# An antibody Fv against a TfoX N-terminal domain

The surface covered by the binder was a patch of strands, loops and short helical stretches on a TfoX N-terminal domain-containing protein from the Parcubacteria group. All structures and outcomes came from computation, and none was measured experimentally.

Target sequence: MSTSAEYTDYVLDQLSSLGVIHTSKMFGGVLLIIYGTQLGVIIEDILYFKVTAPELQTKLQTQGSQQFTYTRKDKEEPVVIKNWWSVPEEILEDRDKVVDLANITLGREDL

Starting Fv: VH: DVQLQESGPSLVKPSQTLSLTCSVTGDVDSVLYWSWIRKFPGNRLEYMGYVHFEGNANYNPSLKSRISITRDTSKNQYYLDLNSVTTEDTATYYCANDDLEYWGQGTLVTVSA VL: DIVLTQSPATLSVTPGNSVSLSCRASQSIYVALHWYQQKSHESPRLLIKYTKYLESGIPSRFSGSGSGTDFTLSINSVETEDFGMYFCQQSFTHPATFGGGTKLEIK

Modelled complex:
Amino acid sequence: MSTSAEYTDYVLDQLSSLGVIHTSKMFGGVLLIIYGTQLGVIIEDILYFKVTAPELQTKLQTQGSQQFTYTRKDKEEPVVIKNWWSVPEEILEDRDKVVDLANITLGREDL
Amino acid sequence: DVQLQESGPSLVKPSQTLSLTCSVTGDVDSVLYWSWIRKFPGNRLEYMGYVHFEGNANYNPSLKSRISITRDTSKNQYYLDLNSVTTEDTATYYCANDDLEYWGQGTLVTVSA
Amino acid sequence: DIVLTQSPATLSVTPGNSVSLSCRASQSIYVALHWYQQKSHESPRLLIKYTKYLESGIPSRFSGSGSGTDFTLSINSVETEDFGMYFCQQSFTHPATFGGGTKLEIK
């Protein structure tokens, strides 16, 4: 599976006020790194943030966010990646909202 | 939940490579990357680095020229290699999950001639 | 690297009294500060993440506060099982770093 350069450029533009975001290719996607820490990942043109706080996970779920899942060939059931949550399109499209969300996930702001 | 266990030699000679294994069980497929941390005599903790389940690693810059963290996902094992050790590398070595929520029991490695 | 300075190095307390442990960062880490307990011959145990959020199974007598550079772990009415080492850890920037620890011991 692949992630388009156009989508990656769009995400980086929406997040540009956070500071310098480095990208690293990983199997199947693009890892986003800021100040050496993992911000999130883009897989199949979907942005996921690393969200570890349960209260934020619940809030995102009510806004239509879903955990990242994938299928391993040696398993019948999808594997759920607990801490990667999709950024809802309504949030991603609003530069202020997506930056606010990123700052919360980075521990720069409270929920 | 995940369970982690470190294994490897407890004594390594200076200039040799320290090699440790972290064996993991439980809900291991939900963990994105696995970390190595060490605790020196005197209670100083140092984050050493991690390896992503896809094989990419990221190291503490202080160790980057000497450290290698790798994995074998078919065995659910994660490996630490630290080259050119000195007595200053004597420490208890831990592996942990991506959120540093679950830690192994630790293994003391002494570097001595 | 971000330096975390914990004080005091040792804190003697009679069970039943309350204590506060300090962690100060060399630059702002906002709220990206976590607290661990480590008892003799045990692995570190995560107590609090992101300054104030208790991990599951951690007694409510533990609490955390602070932001920016100044953080506090509080233990209300210390119990005998609380004695041991306490470490703070920042996740704001790579590499993650730990404080030098505070030893909580019986007075």

Numbering runs sequentially along each chain and follows no antibody scheme. Binder residues are labelled heavy or light, and all others belong to the target.

## The CDR1 loops and their neighbours

The first design combined heavy D29W (CDR-H1) and light H94S (CDR-L3). The starting Fv had no reliable pose, so neither old residue had known contacts. The pair was likely an improvement and was carried forward. Heavy Trp29 lay against Arg72, Lys75 and Val79, while light Ser94 rested on Gly36 and made a backbone hydrogen bond with Tyr35. The broad indole may have supplied an anchor, though either mutation could have helped.

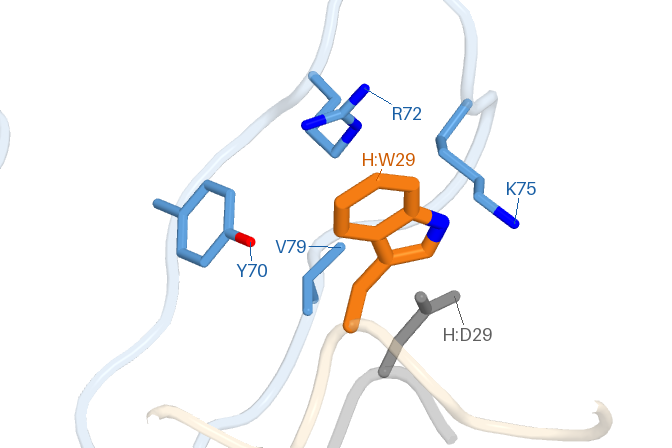
Heavy D29W near Tyr70, Arg72, Lys75 and Val79, with the old side chain gray, the new one orange and target residues blue. The close-ups each come from a single predicted structure, whose polar contacts are dashed; a bond that most other predictions lack is treated as absent in the text.

Heavy S30Y and light Y30W enlarged a serine that grazed Val79 through Lys82 and a tyrosine that lay on Arg108. Given these mutations, the design was expected to fall far short of the best design so far. No dependable pose emerged, perhaps because one of the larger side chains did not fit.

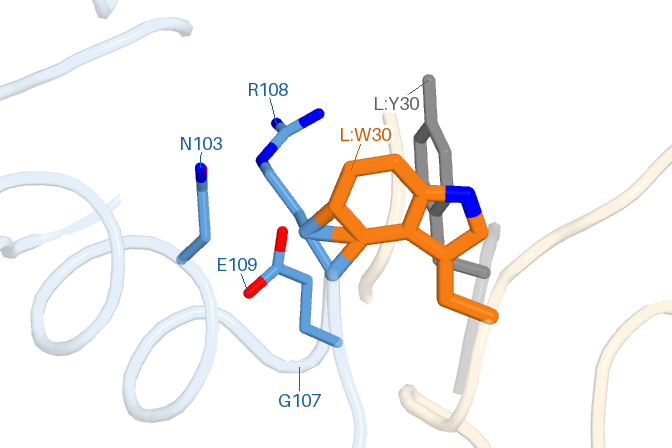
Light Y30W beside Gly107, Arg108 and Glu109.

Heavy F53I (CDR-H2) removed a ring from Phe27, and light V31N replaced a valine that packed on Gly107 and hydrogen-bonded with it backbone to backbone. Predicted binding deteriorated sharply. The model could not place the binder with confidence, and either lost nonpolar contact might have been responsible.

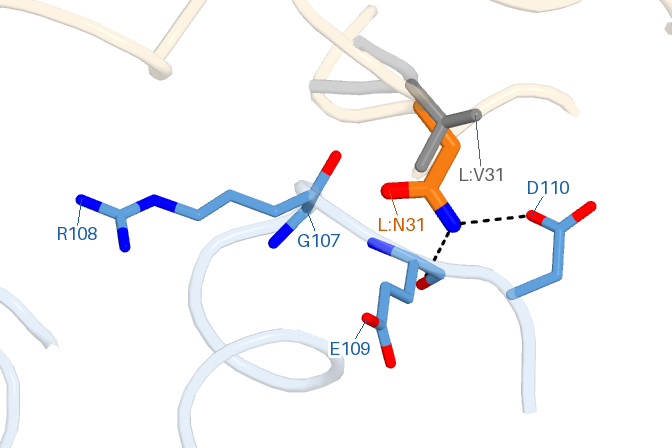
Light V31N beside Gly107 through Asp110.

## Heavy CDR2 and CDR3, with the light loops

Heavy D99T (CDR-H3) and light Y30S altered residues that hydrogen-bonded to Asn83 and packed on Arg108, respectively. Built from the best design so far, this design was predicted to be the weaker binder. Heavy Thr99 only brushed Lys50, Thr52 and Asn83, although light Ser30 still touched Arg108 and bonded to the backbone of Gly107 and Arg108. Those bonds apparently did not make up for losing the carboxylate, the ring or both.

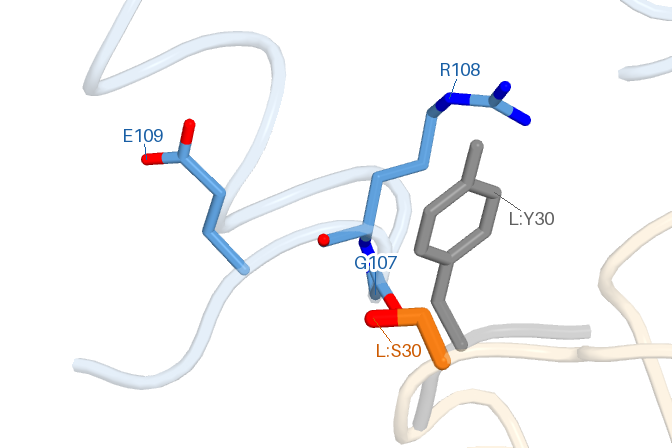
Light Y30S beside Gly107, Arg108 and Glu109.

Heavy D99G changed the same Asn83 partner, while light S94Q lengthened the serine at Tyr35 and Gly36. The design was likely to bind far less avidly than the best design so far. Its pose was uncertain. Glycine removed an acid and glutamine may have crowded a close backbone contact, but the effects could not be separated.

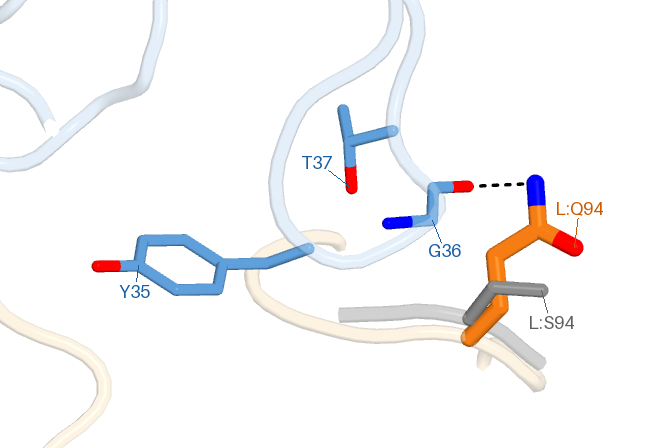
Light S94Q beside Tyr35, Gly36 and Thr37.

Heavy Y50L (CDR-H2) and light Y53K (CDR-L2) replaced two tyrosines, the first barely reaching Gln38 and the second Glu55 and Leu111. With both applied, binding was expected to weaken greatly. No credible pose remained, a result that such faint contacts did not explain.

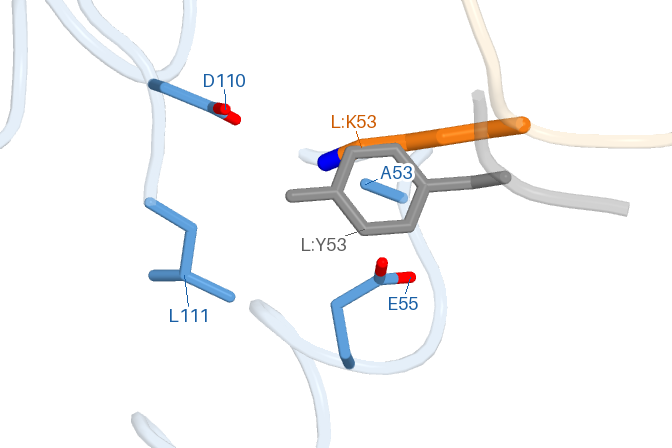
Light Y53K near Ala53, Glu55, Asp110 and Leu111.

Heavy H52D and heavy E101D came next. Heavy His52 had packed on Leu31 and hydrogen-bonded to Gln38, and heavy Glu101 had formed a salt bridge with Lys82. The pair was likely a large improvement and became the best design so far. The pose shifted: heavy Asp52 bonded to Ser24, while heavy Asp101 had no steady partner. Heavy Asp27 gained a salt bridge with Arg72 and heavy Leu32 moved from Ile81 to Met26, so the benefit may have come from reseating the whole binder.

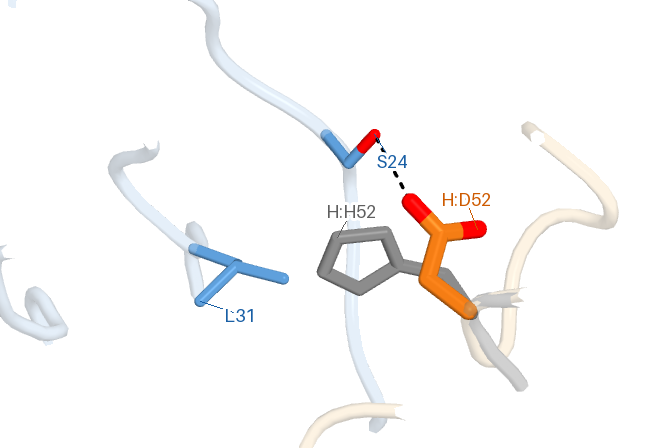
Heavy H52D near Ser24 and Leu31, with the old binder laid onto the new pose.

## The light-chain loops and heavy position 29

Light Y50S shortened a CDR-L2 tyrosine that covered Thr52, Leu106 and Gly107 and bonded to the Thr105 backbone. Given this mutation, the design was expected to fall well below the best design so far. The serine scarcely reached Thr52, and light Tyr53 lost its packing there too. Serine was probably too small to cover this patch.

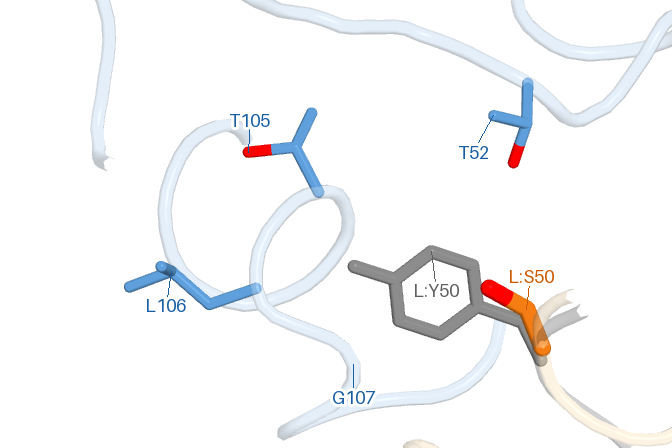
Light Y50S near Thr52, Thr105, Leu106 and Gly107.

Heavy W29D restored the starting aspartate in place of a tryptophan that now packed on and hydrogen-bonded to Tyr70. Modelled binding deteriorated severely, and the pose could no longer be assigned. This lone mutation supported the tryptophan as an anchor, presumably because a small charged group could not replace its ring surface.

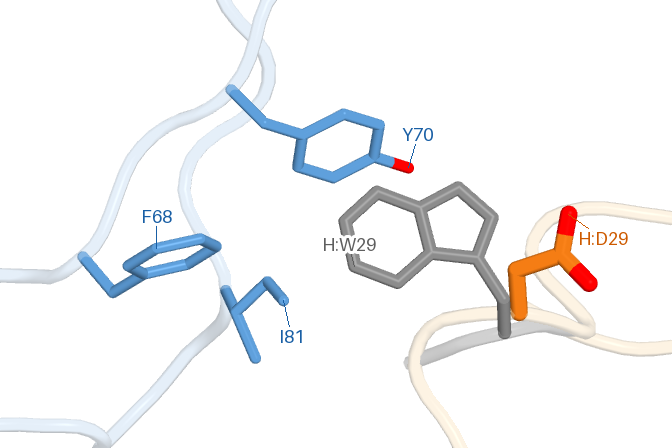
Heavy W29D near Phe68, Tyr70 and Ile81, overlaid on the earlier pose.

Light E55Q neutralized a CDR-L2 residue just touching Lys82, and light F92W enlarged a CDR-L3 ring that lay on Arg108, with a backbone hydrogen bond to it. The design was predicted to be a much weaker binder than the best design so far. It had no trustworthy pose, which could have reflected lost charge, added bulk or both.

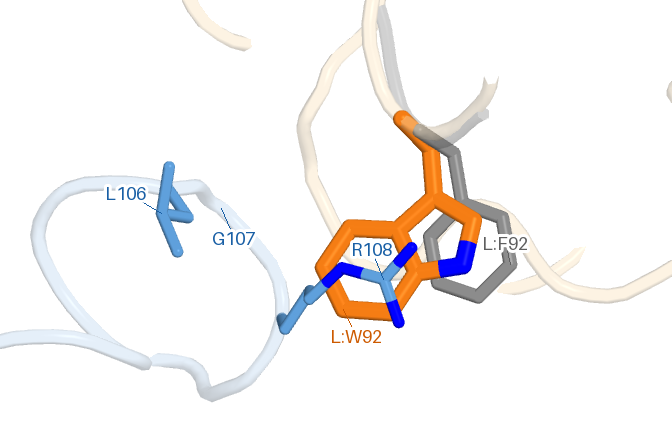
Light F92W near Leu106, Gly107 and Arg108, overlaid on the earlier pose.

Light A32L was paired with light Y53F. The alanine had sat on Gly107 with a backbone hydrogen bond, and the tyrosine had spanned Thr52 through Glu55, bonding to the latter. This design was likely to bind far less avidly. It docked differently, with light Leu32 on Ser24 and light Phe53 on Tyr35 and Gly36. Crowding at Gly107 or loss of the hydroxyl may have dislodged it.

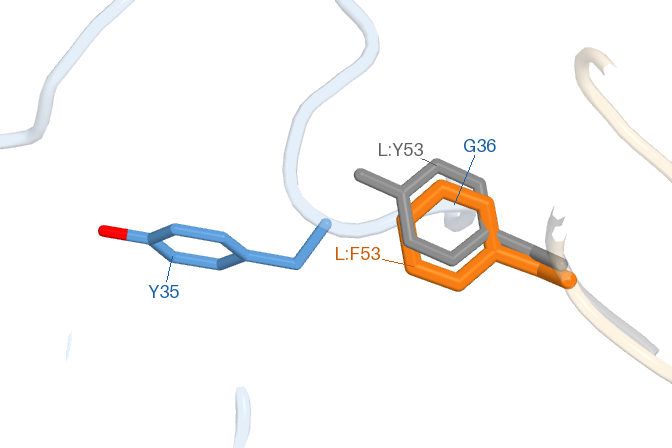
Light Y53F near Tyr35 and Gly36, with the old binder laid onto the new pose.

## Heavy CDR1 and CDR2, and the light-chain rim

Heavy F53L replaced the ring lying on Met26 and Phe27. With it applied, binding was expected to weaken. The leucine kept only Met26, and heavy Asp98 traded its Lys50 salt bridge for a hydrogen bond to Gln38. Together with the isoleucine design, this suggested that a flat ring suited the site better than an aliphatic chain.

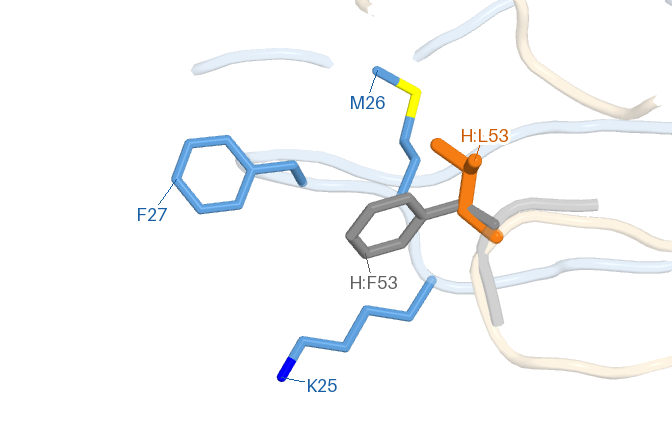
Heavy F53L beside Lys25, Met26 and Phe27.

Heavy W29D, at the Tyr70 contact, was then combined with heavy Y33F, at a tyrosine packed on Ile33 and Gln38. The pair was likely a major setback and gave no reliable pose. Heavy W29D had done the same alone, so little was learned about the tyrosine's hydroxyl.

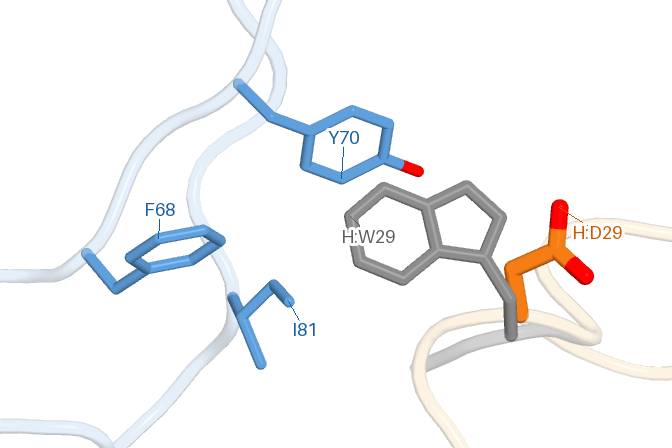
Heavy W29D near Phe68, Tyr70 and Ile81, overlaid on the earlier pose.

Light Y30H changed the ring on Arg108, and light S56L changed a CDR-L2 serine that skimmed Lys82. Given both, the design was expected to roughly equal the best design so far, and it was not kept. Light His30 stayed on Arg108 and bonded to its backbone, light Leu56 had no lasting contact, and heavy Asp101 gained a salt bridge with Lys82. Histidine seemed an adequate substitute ring.

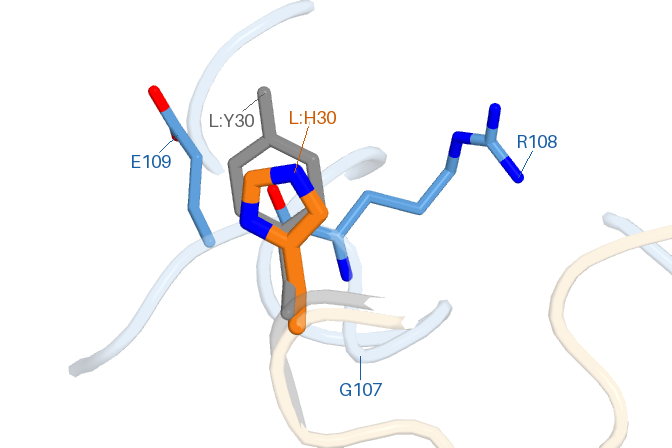
Light Y30H beside Gly107, Arg108 and Glu109.

Heavy E54Q removed the charge from a CDR-H2 glutamate that lay on Lys25 and bonded to its backbone. Computed binding deteriorated greatly. The glutamine kept both contacts and added a bond to Ser24, but packing was lost elsewhere at Phe27, Val41 and Thr52. The local contacts did not explain the drop, though attraction between the acid and Lys25 may have mattered.

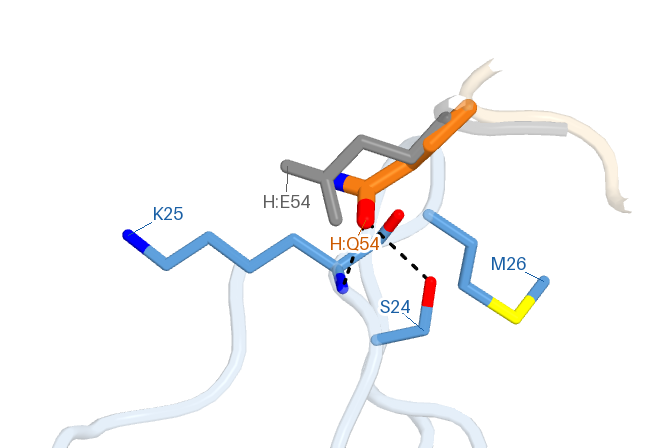
Heavy E54Q beside Ser24, Lys25 and Met26.

## Position 50 of each chain and heavy CDR3

Light Y30F and light Y50H altered the tyrosine on Arg108 and the one covering Thr52 and Thr105 through Gly107. The design was predicted to be neither stronger nor weaker, and the best design so far was retained. Light Phe30 remained on Arg108, while light His50 touched only Gly107. Compared with the serine at light position 50, this suggested that keeping a ring mattered more than the Thr105 hydrogen bond.

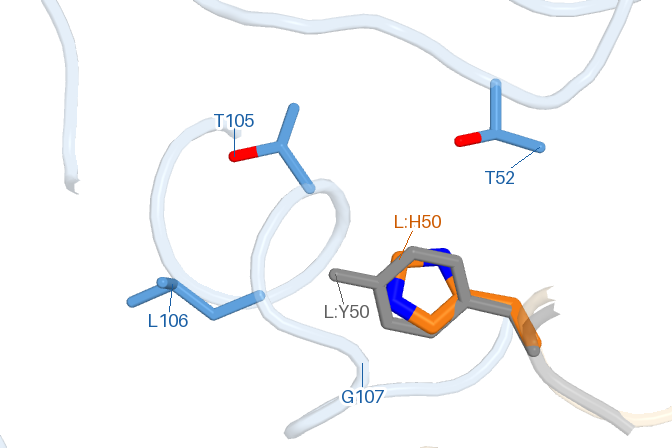
Light Y50H near Thr52, Thr105, Leu106 and Gly107.

Heavy Y50N replaced a tyrosine grazing Ile33 and Gly36, and heavy D99L replaced an aspartate that bonded to Gln38 and formed a salt bridge with Lys50. The design was likely to bind much less avidly, and its placement was unresolved. Leucine could not pair with the lysine, although the missing tyrosine may also have contributed.

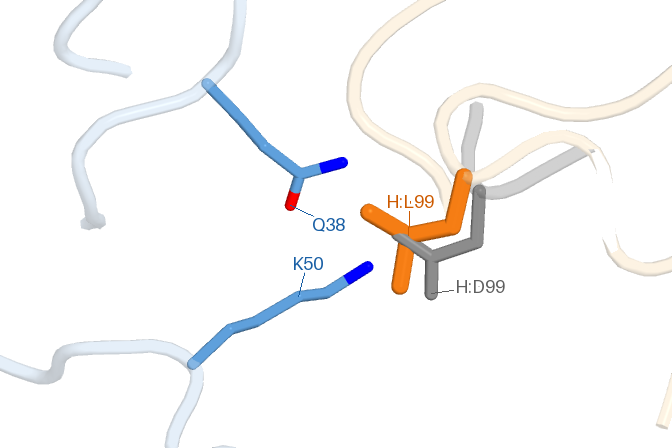
Heavy D99L near Gln38 and Lys50, overlaid on the earlier pose.

Heavy D98G removed the adjacent aspartate, which also formed a salt bridge with Lys50. With this mutation, binding was expected to strengthen, and it was kept. Heavy Gly98 only brushed Gly36, but heavy Trp29 gained Met26 and Gly28, and heavy Asp27 bonded to Tyr70. Some packing by heavy Ser30 and heavy Leu32 was lost. Heavy Asp99 and heavy Asp101 both paired with Lys50, so a third acid may have been unnecessary, and glycine may have let the binder settle.

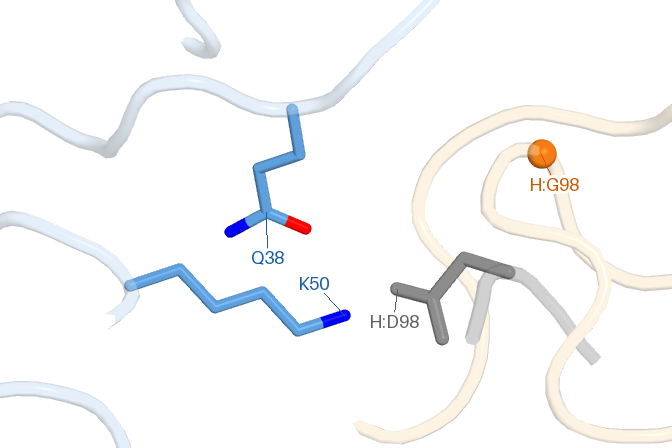
Heavy D98G near Gln38 and Lys50.

## What this target wants

The best design overall carried heavy D29W, H52D, D98G and E101D with light H94S. It had a confidently modelled interface and was predicted to bind far better than the start.

Final Fv: VH: DVQLQESGPSLVKPSQTLSLTCSVTGDVWSVLYWSWIRKFPGNRLEYMGYVDFEGNANYNPSLKSRISITRDTSKNQYYLDLNSVTTEDTATYYCANGDLDYWGQGTLVTVSA VL: DIVLTQSPATLSVTPGNSVSLSCRASQSIYVALHWYQQKSHESPRLLIKYTKYLESGIPSRFSGSGSGTDFTLSINSVETEDFGMYFCQQSFTSPATFGGGTKLEIK

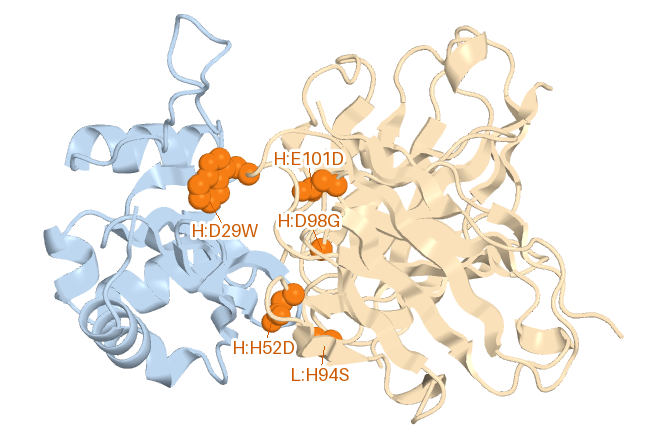
The final complex, with the target pale blue, the binder pale orange and side chains that differ from the start as orange spheres.

The predictions favored tryptophan at heavy position 29, where it finally packed among Met26, Gly28, Ile43, Phe68, Tyr70, Ile81 and Trp84. They also favored phenylalanine at heavy 53 against Met26, glutamate at heavy 54 beside Lys25, and a ring at light 50 over Gly107. Heavy Leu32 and heavy Tyr33 covered Leu31 and its surroundings, and heavy Asp27 paired with Arg72. Lys50 was best served with glycine at heavy 98 beside the aspartates at heavy 99 and 101.

Evidence from paired mutations was less certain. It favored aspartate at heavy 52, tyrosines at heavy 50 and light 53, and small residues at light 32 and 94, where the backbones met. Light 30 tolerated tyrosine, phenylalanine or histidine against Arg108.

The predictions argued against aspartate at heavy 29, leucine at heavy 53, glutamine at heavy 54 and serine at light 50. More tentatively, they disfavored removing the acid at heavy 99 or placing tryptophan beside Arg108.